# A nanobody on the loops of a cysteine-rich CPCC domain

The surface this nanobody covers is made largely of loops, bordered by stretches of strand and helix. It belongs to a cysteine-rich CPCC domain-containing protein from Rhizobium fredii.

Target sequence: MTGKGVQYFNLAASAASRRVEKDGYFACPCCDSYSLTEAGEWEICNVCGWEDDPAQEAVSDLAGGANKVSLLLARENYRLSGCSDPQKLNQRPKLP

Starting nanobody: EVQLVESGGGLVQAGGSLRLSCVASGIDISNNLMAWYRQPPGNERDWVATINIRGTNYADSVKGRFTVSRDNAKNTLYLQMNSLEPEDTATYYCWDHPNRIWGQGTLVTVSS

Computed backbone of the complex, before any changes:
Amino acid sequence: MTGKGVQYFNLAASAASRRVEKDGYFACPCCDSYSLTEAGEWEICNVCGWEDDPAQEAVSDLAGGANKVSLLLARENYRLSGCSDPQKLNQRPKLP
Amino acid sequence: EVQLVESGGGLVQAGGSLRLSCVASGIDISNNLMAWYRQPPGNERDWVATINIRGTNYADSVKGRFTVSRDNAKNTLYLQMNSLEPEDTATYYCWDHPNRIWGQGTLVTVSS
């Protein structure tokens, strides 16, 4: 079995440690708003909806982490729609 | 008891206007990422508009005709729909992203 899981953990730890705190907040990797209270802790950004998965931050084309879409796609989605994953359009409503 | 309840849908002639409301209870929607979606009959749900603390965004098909807004005091999201076209016929849903909650939908039918 490859060491991809270990590789992602190492890259995620390095990327998270490099994020700059400003006035008690960290920038969201998707939208650059200072909306996160911790870096790399799977916190959901209240501006764009990105869940701060440190593996997806570190490997920006990685899909299927905490977010179905990769960080690269989420950034494009945010630019076009204000939301990291507007493709939730295909999810059924809660209603019967 | 967290819920979103849409209202304001109905039958309207082309060129007309409607204002949809999405009233939230059990959660505070102030400054939340929220959106309107619509599902035309027999089709998939399409994104319509998004509001967040930085502003609003619209699908190209509704830009200039629809306006999303929020009244934090009433805990309510609105969609003002002007110059309605038959292609706007759909069930409209509001979405609150932080809580991952859909409303039940309100039907808009635009007749030619």

Residues are numbered sequentially along each chain, not by an antibody convention. All structures and outcomes here come from computation, and none from experiment. Each round mutates the working design, the best binder so far, and is compared with it.

## CDR1 at the target's central loop

In round 1, predicted affinity following p.Asn32Gln/p.Leu33Ile turns out lower. Beforehand, binder Asn32 only grazes target Asn46, while its CDR1 neighbour Leu33 rests on target Val47 and Cys48. The variant has no reliable pose. Isoleucine branches close to the backbone and may fit badly here, though the longer glutamine could also contribute.

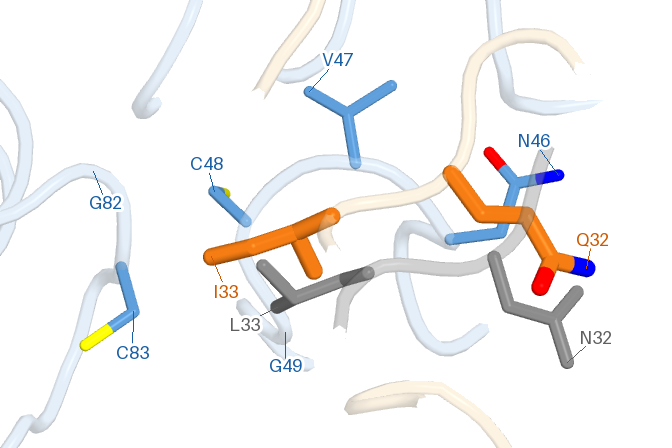
The p.Asn32Gln/p.Leu33Ile site beside target Asn46, Val47 and Cys48, with old side chains gray, new ones orange and target residues blue. Throughout, dashed lines are the polar contacts of just the one model drawn; a bond that most other predictions lack is treated as absent in the text.

In round 2, incorporating p.Leu33Phe/p.Ile101His is predicted to reduce affinity. Binder Ile101, in CDR3, has no steady target contact to lose, which casts suspicion on the rigid ring replacing Leu33 against target Val47 and Cys48. Without a dependable pose, crowding remains a conjecture.

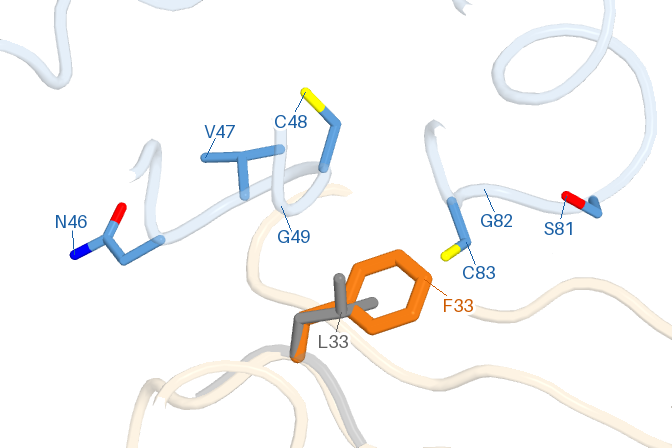
The p.Leu33Phe variant laid onto the earlier pose, near target Val47, Cys48 and Cys83.

## CDR2, CDR3 and the flanks of the site

For round 3, the model says that p.Asn57Tyr/p.Pro98Tyr likely enhances binding. In CDR2, Asn57 lies against target Ser81, and tyrosine extends that contact to Gly82. In CDR3, Pro98 makes no lasting contact, whereas tyrosine reaches target Ile44 and Asn46. Broad rings plausibly cover more surface on each flank, although their shares cannot be separated. Both mutations enter the working design.

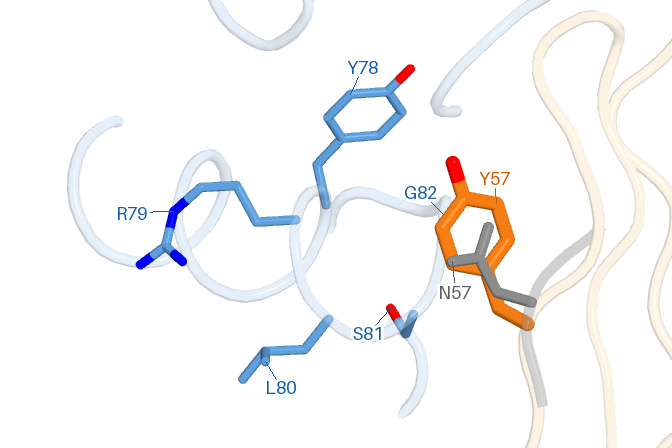
The p.Asn57Tyr site beside target Leu80, Ser81 and Gly82.

In round 4, computed affinity following p.Arg54Met/p.Asn99Arg turns out much lower. Binder Arg54, in CDR2, hydrogen-bonds to target Ser33 and the Cys31 backbone, while Asn99 in CDR3 has no regular partner. No credible pose emerges for the variant. Methionine cannot reproduce those bonds, which suggests a need for polarity at position 54, but the new charge at 99 may also matter.

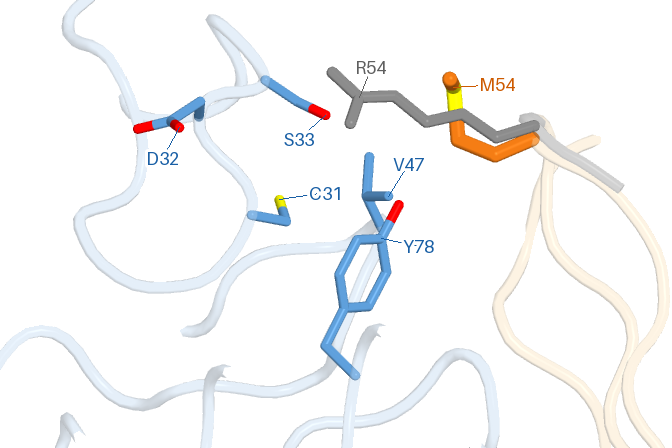
The p.Arg54Met site near target Cys31, Ser33 and Tyr78.

In round 5, incorporating p.Tyr98Phe/p.Arg100Asn is expected to leave affinity about the same. Within CDR3, Phe98 retains target Asn46 but lets go of Ile44, and Asn100 trades arginine's salt bridge to target Glu51 for a faint touch on Arg92. A main-chain hydrogen bond between binder Leu33 and target Asn46 also disappears. The contacts do not explain why these losses cost so little, but the salt bridge seems dispensable. The working design is unchanged.

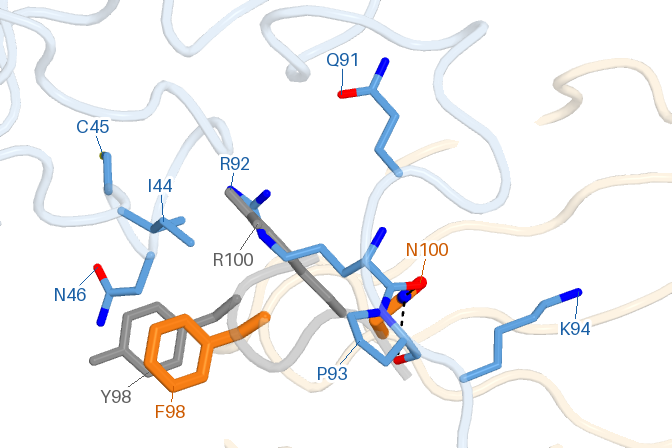
The p.Tyr98Phe/p.Arg100Asn sites with target Ile44, Asn46 and Arg92.

For round 6, the model indicates that p.Asn52Phe/p.Arg100Leu likely diminishes binding sharply. Binder Asn52, in CDR2, hydrogen-bonds to the backbone of target Val47 and Gly82, something a phenyl ring cannot do. The variant finds no trustworthy pose. Since the Glu51 salt bridge was expendable in round 5, position 52 is the likelier cause.

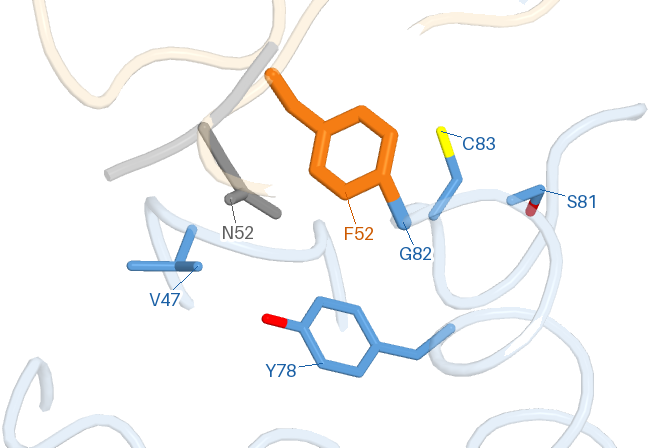
The p.Asn52Phe site among target Val47, Tyr78 and Gly82.

In round 7, predicted affinity following p.Leu33Glu/p.Tyr57Thr turns out far lower. Binder Leu33 sits against target Val47, Cys48 and Cys83, where a carboxylate would probably be poorly solvated. Threonine, meanwhile, offers less than Tyr57 for covering target Ser81 and Gly82. Either could matter, and the pose is too uncertain to tell.

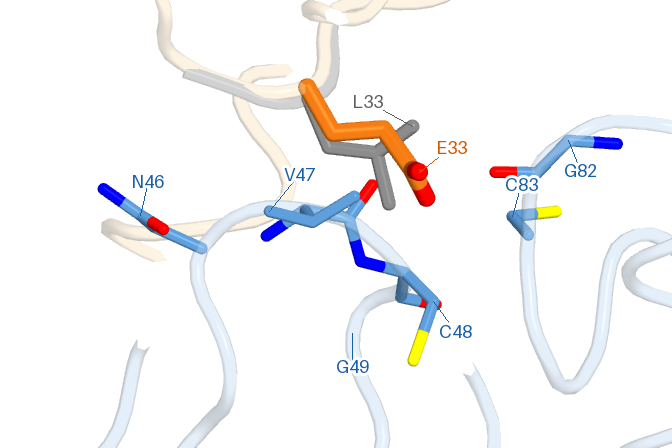
The p.Leu33Glu variant overlaid on the earlier pose, with target Val47, Cys48 and Cys83.

In round 8, incorporating p.Asn52Arg/p.Arg100Thr is predicted to reduce affinity severely. The binder again gives up the Asn52 amide and the salt bridge to target Glu51, and no convincing pose results. Arginine can donate hydrogen bonds, so this round and round 6 together suggest that position 52 needs compactness as well as polarity.

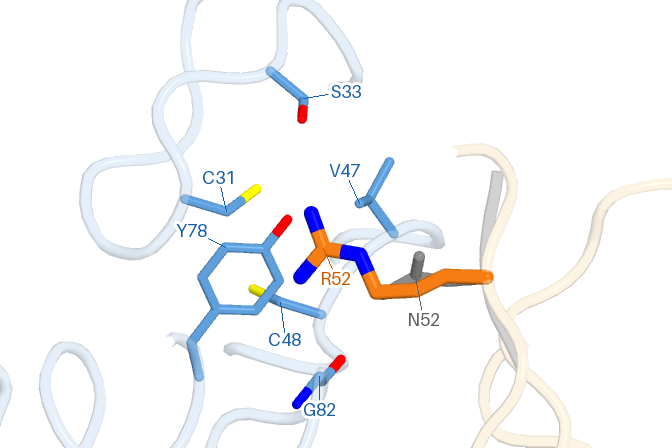
The p.Asn52Arg variant superposed on the earlier pose, near target Val47, Tyr78 and Gly82.

## Around target Asn46 and Tyr78

For round 9, the model says that p.Asn31Ser/p.Leu33Gly/p.Arg54Asp likely enhances binding greatly. In CDR1, Asn31 only brushes target Asn46, whereas Ser31 hydrogen-bonds to it through the backbone. Gly33 sheds leucine's side-chain contacts but keeps the main-chain bond to Asn46. In CDR2, Asp54 leaves arginine's partners, target Cys31 and Ser33, for a hydrogen bond to Tyr78.

Unmutated binder residues adjust too. Asn52 exchanges its bond to the target Val47 backbone for one to Tyr78, while His97 in CDR3 bonds to that backbone and meets Cys48. Smaller side chains may let the loops settle closer, though no single mutation can claim the gain. All three are carried forward.

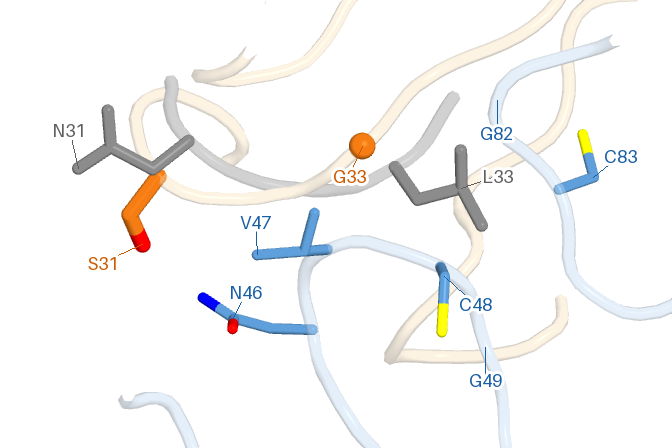
The p.Asn31Ser/p.Leu33Gly sites along target Asn46, Val47 and Cys48.

In round 10, computed affinity following p.Asp54Ile/p.Tyr98Arg/p.Asn99Lys turns out much lower. The pose shifts, Ile54 scarcely reaches target Tyr78, and binder Asn52 loses its bond there too. Of the target residues under Tyr98, namely Ile44, Asn46 and Lys94, arginine keeps only Asn46. Lys99 abandons Asn99's main-chain bond to target Lys94 and its contact with Leu95. Repulsion from Lys94 may compound the loss of polar bonds at Tyr78.

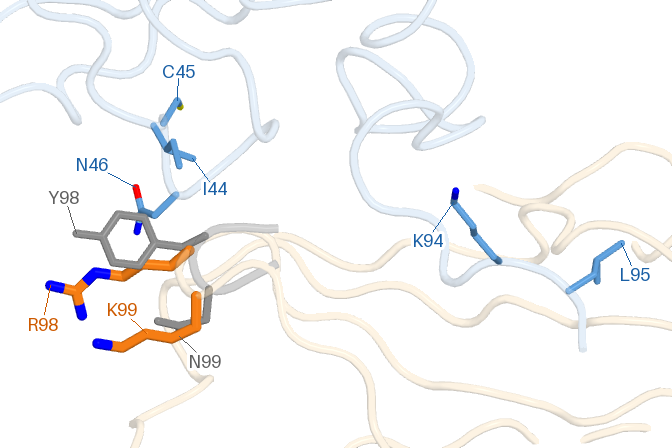
The p.Tyr98Arg/p.Asn99Lys sites near target Ile44, Asn46, Lys94 and Leu95.

In round 11, incorporating p.Ser31Arg/p.Gly33Pro/p.Asp54Trp is expected to reduce affinity drastically. The replaced residues hydrogen-bond to target Asn46 and Tyr78, and the variant cannot be placed with confidence. Proline lacks a backbone NH and restricts the loop, while arginine and tryptophan add considerable bulk. Any of these could disrupt the fit.

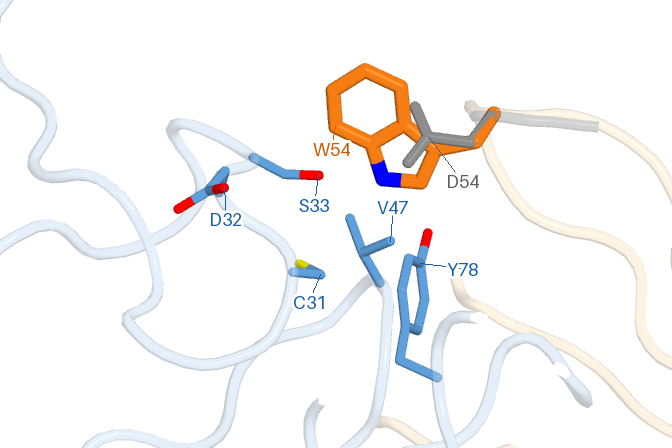
The p.Asp54Trp variant laid onto the earlier pose, beside target Ser33, Val47 and Tyr78.

For round 12, the model indicates that p.Asp54Arg/p.Tyr98Ile likely diminishes binding. Arg54 hydrogen-bonds to target Ser33 and the backbone of Cys31 and Asp32, but the pose moves and neither it nor binder Asn52 bonds to Tyr78. Ile98 holds target Ile44 and Asn46 without reaching Lys94. The new bonds apparently fail to repay what is lost on the two flanks.

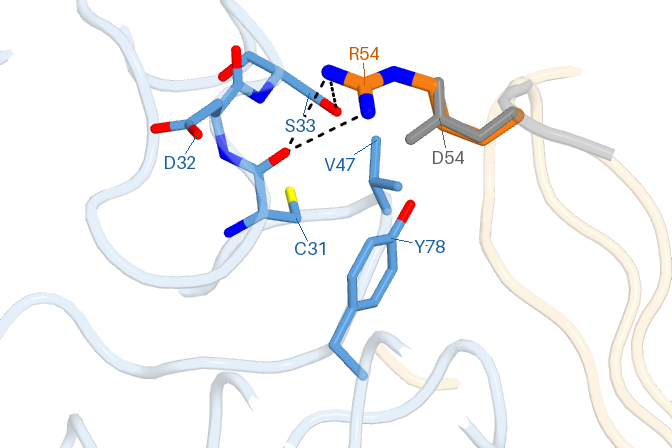
The p.Asp54Arg site with target Cys31, Asp32, Ser33 and Tyr78.

## The helical edge, the central loop and the target's tail

In round 13, predicted affinity following p.Asn32Leu/p.Tyr57Lys turns out lower. Leu32 presses on target Asn46 more fully than asparagine does. Lys57 gives up Gly82 for the target helix, lying along Leu80 and Ser81 and bonding to the Arg79 backbone. Binder His97 gains contact with target Gly49 but loses its bond to Val47, and Ser31 loses its bond to Asn46. Added packing seems a poor exchange for these central hydrogen bonds.

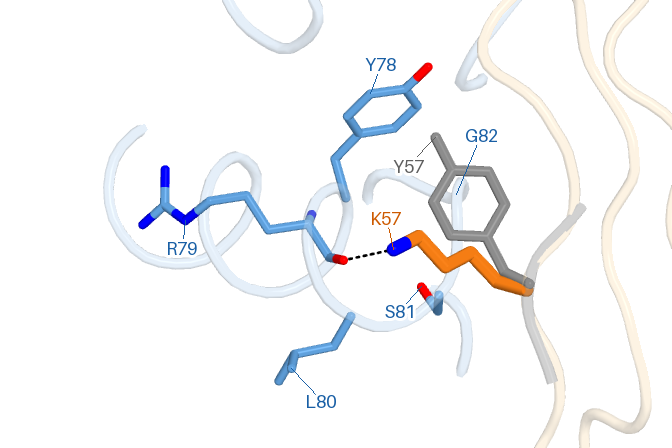
The p.Tyr57Lys site beside target Arg79, Leu80 and Ser81.

In round 14, incorporating p.Ile27Thr/p.Gly33Tyr is predicted to leave affinity roughly unaltered. In CDR1, Thr27 loses isoleucine's marginal touch on target Leu95. The binder adopts a different pose, in which Tyr33 bonds to target Asp53 and lies against Gly65, replacing glycine's main-chain link to Asn46. The tie therefore gives no evidence that a ring fits the original site, and the working design stays as it is.

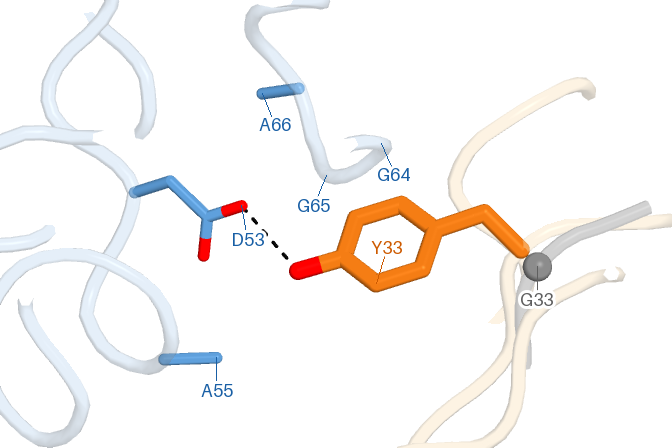
The p.Gly33Tyr site near target Asp53 and Gly65, with the old binder laid onto the new pose.

For round 15, the model says that p.Ser31Arg/p.Gly33Trp likely diminishes binding steeply. Both original residues hydrogen-bond to target Asn46 through the backbone, and the variant has no well-defined pose. Large side chains probably obstruct so close an approach. Arg31 also appears in round 11, so tryptophan alone cannot be blamed.

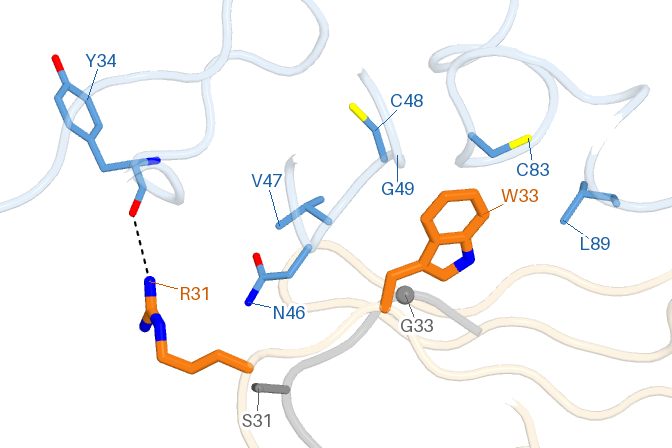
The p.Ser31Arg/p.Gly33Trp sites near target Asn46, Val47 and Cys48.

In round 16, computed affinity following p.Ile53Asn/p.Tyr98Glu turns out lower. In CDR2, Asn53 loses the hydrophobic contact that isoleucine makes with target Val47. Glu98 keeps target Asn46 but releases Ile44 and, despite its opposite charge, Lys94. Binder His97 newly touches target Gly49, which apparently cannot offset the lost nonpolar surface.

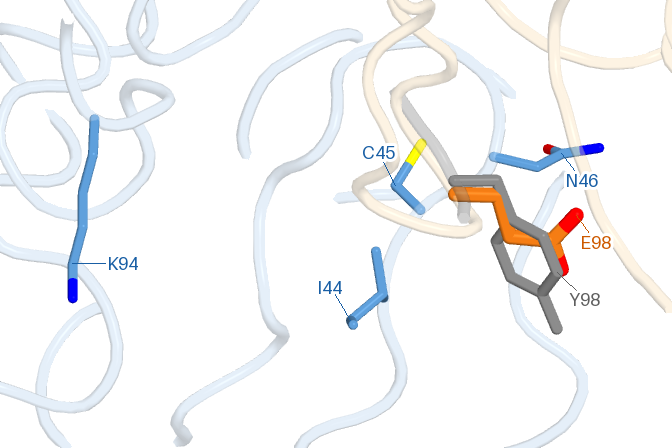
The p.Tyr98Glu site with target Ile44, Asn46 and Lys94.

In round 17, incorporating p.His97Leu/p.Asn99Tyr is predicted to boost affinity. In CDR3, Leu97 forfeits histidine's bond to the target Val47 backbone but stays against Cys48 and Cys83, whose sulfur-bearing side chains plausibly suit an aliphatic partner. Tyr99 preserves the main-chain bond to target Lys94, and contact with Leu95 passes from binder position 99 to Ile101. The two effects cannot be separated, and both mutations are kept.

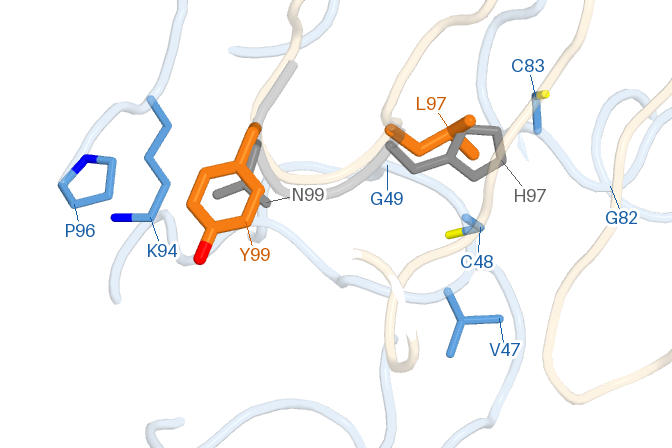
The p.His97Leu/p.Asn99Tyr sites with target Cys48, Cys83 and Lys94.

## What the target asks of a binder

The best design overall combines rounds 3, 9 and 17. It has a confidently modelled interface and is predicted to bind far better than the starting nanobody.

Final nanobody: EVQLVESGGGLVQAGGSLRLSCVASGIDISSNGMAWYRQPPGNERDWVATINIDGTYYADSVKGRFTVSRDNAKNTLYLQMNSLEPEDTATYYCWDLYYRIWGQGTLVTVSS

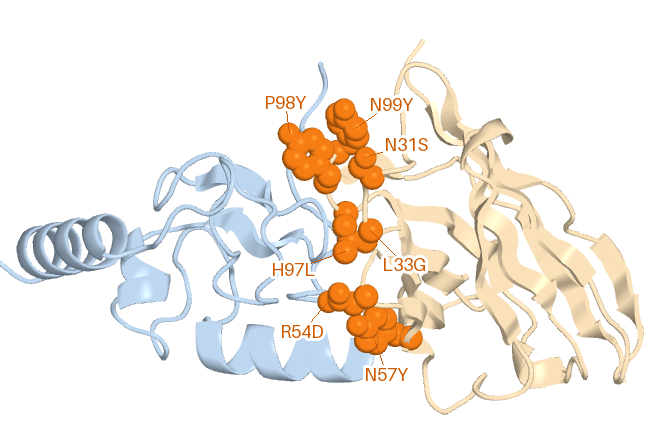
The whole final complex, target pale blue and binder pale orange, with side chains that differ from the start as orange spheres.

The predictions favor small CDR1 residues, Ser31 and Gly33, that allow backbone hydrogen bonding at target Asn46. In CDR2 they favor compact polar groups, Asn52 and Asp54, facing target Tyr78, with hydrophobic Ile53 on Val47 and aromatic Tyr57 over Ser81 and Gly82.

In CDR3 they favor aliphatic Leu97 against target Cys48 and Cys83, an aromatic ring at 98 over Ile44, Asn46 and Lys94, and Tyr99 with its main chain bonded to Lys94. Binder Arg100 pairs with target Glu51 but appears replaceable. Framework Tyr37, Arg45, Trp47 and Trp102, never varied, collectively cover target Ser81, Pro86 and Leu89.

Because mutations always come in combination, the warnings are inferences. The predictions disfavor long side chains at binder positions 31 and 52, hydrophobic ones at 54, and charge at 98 or 99. At 33, bulk, charge or proline accompanies a lost or different pose. Above all, they favor a close fit to the target's central loop and Tyr78 over extra contacts that disturb it.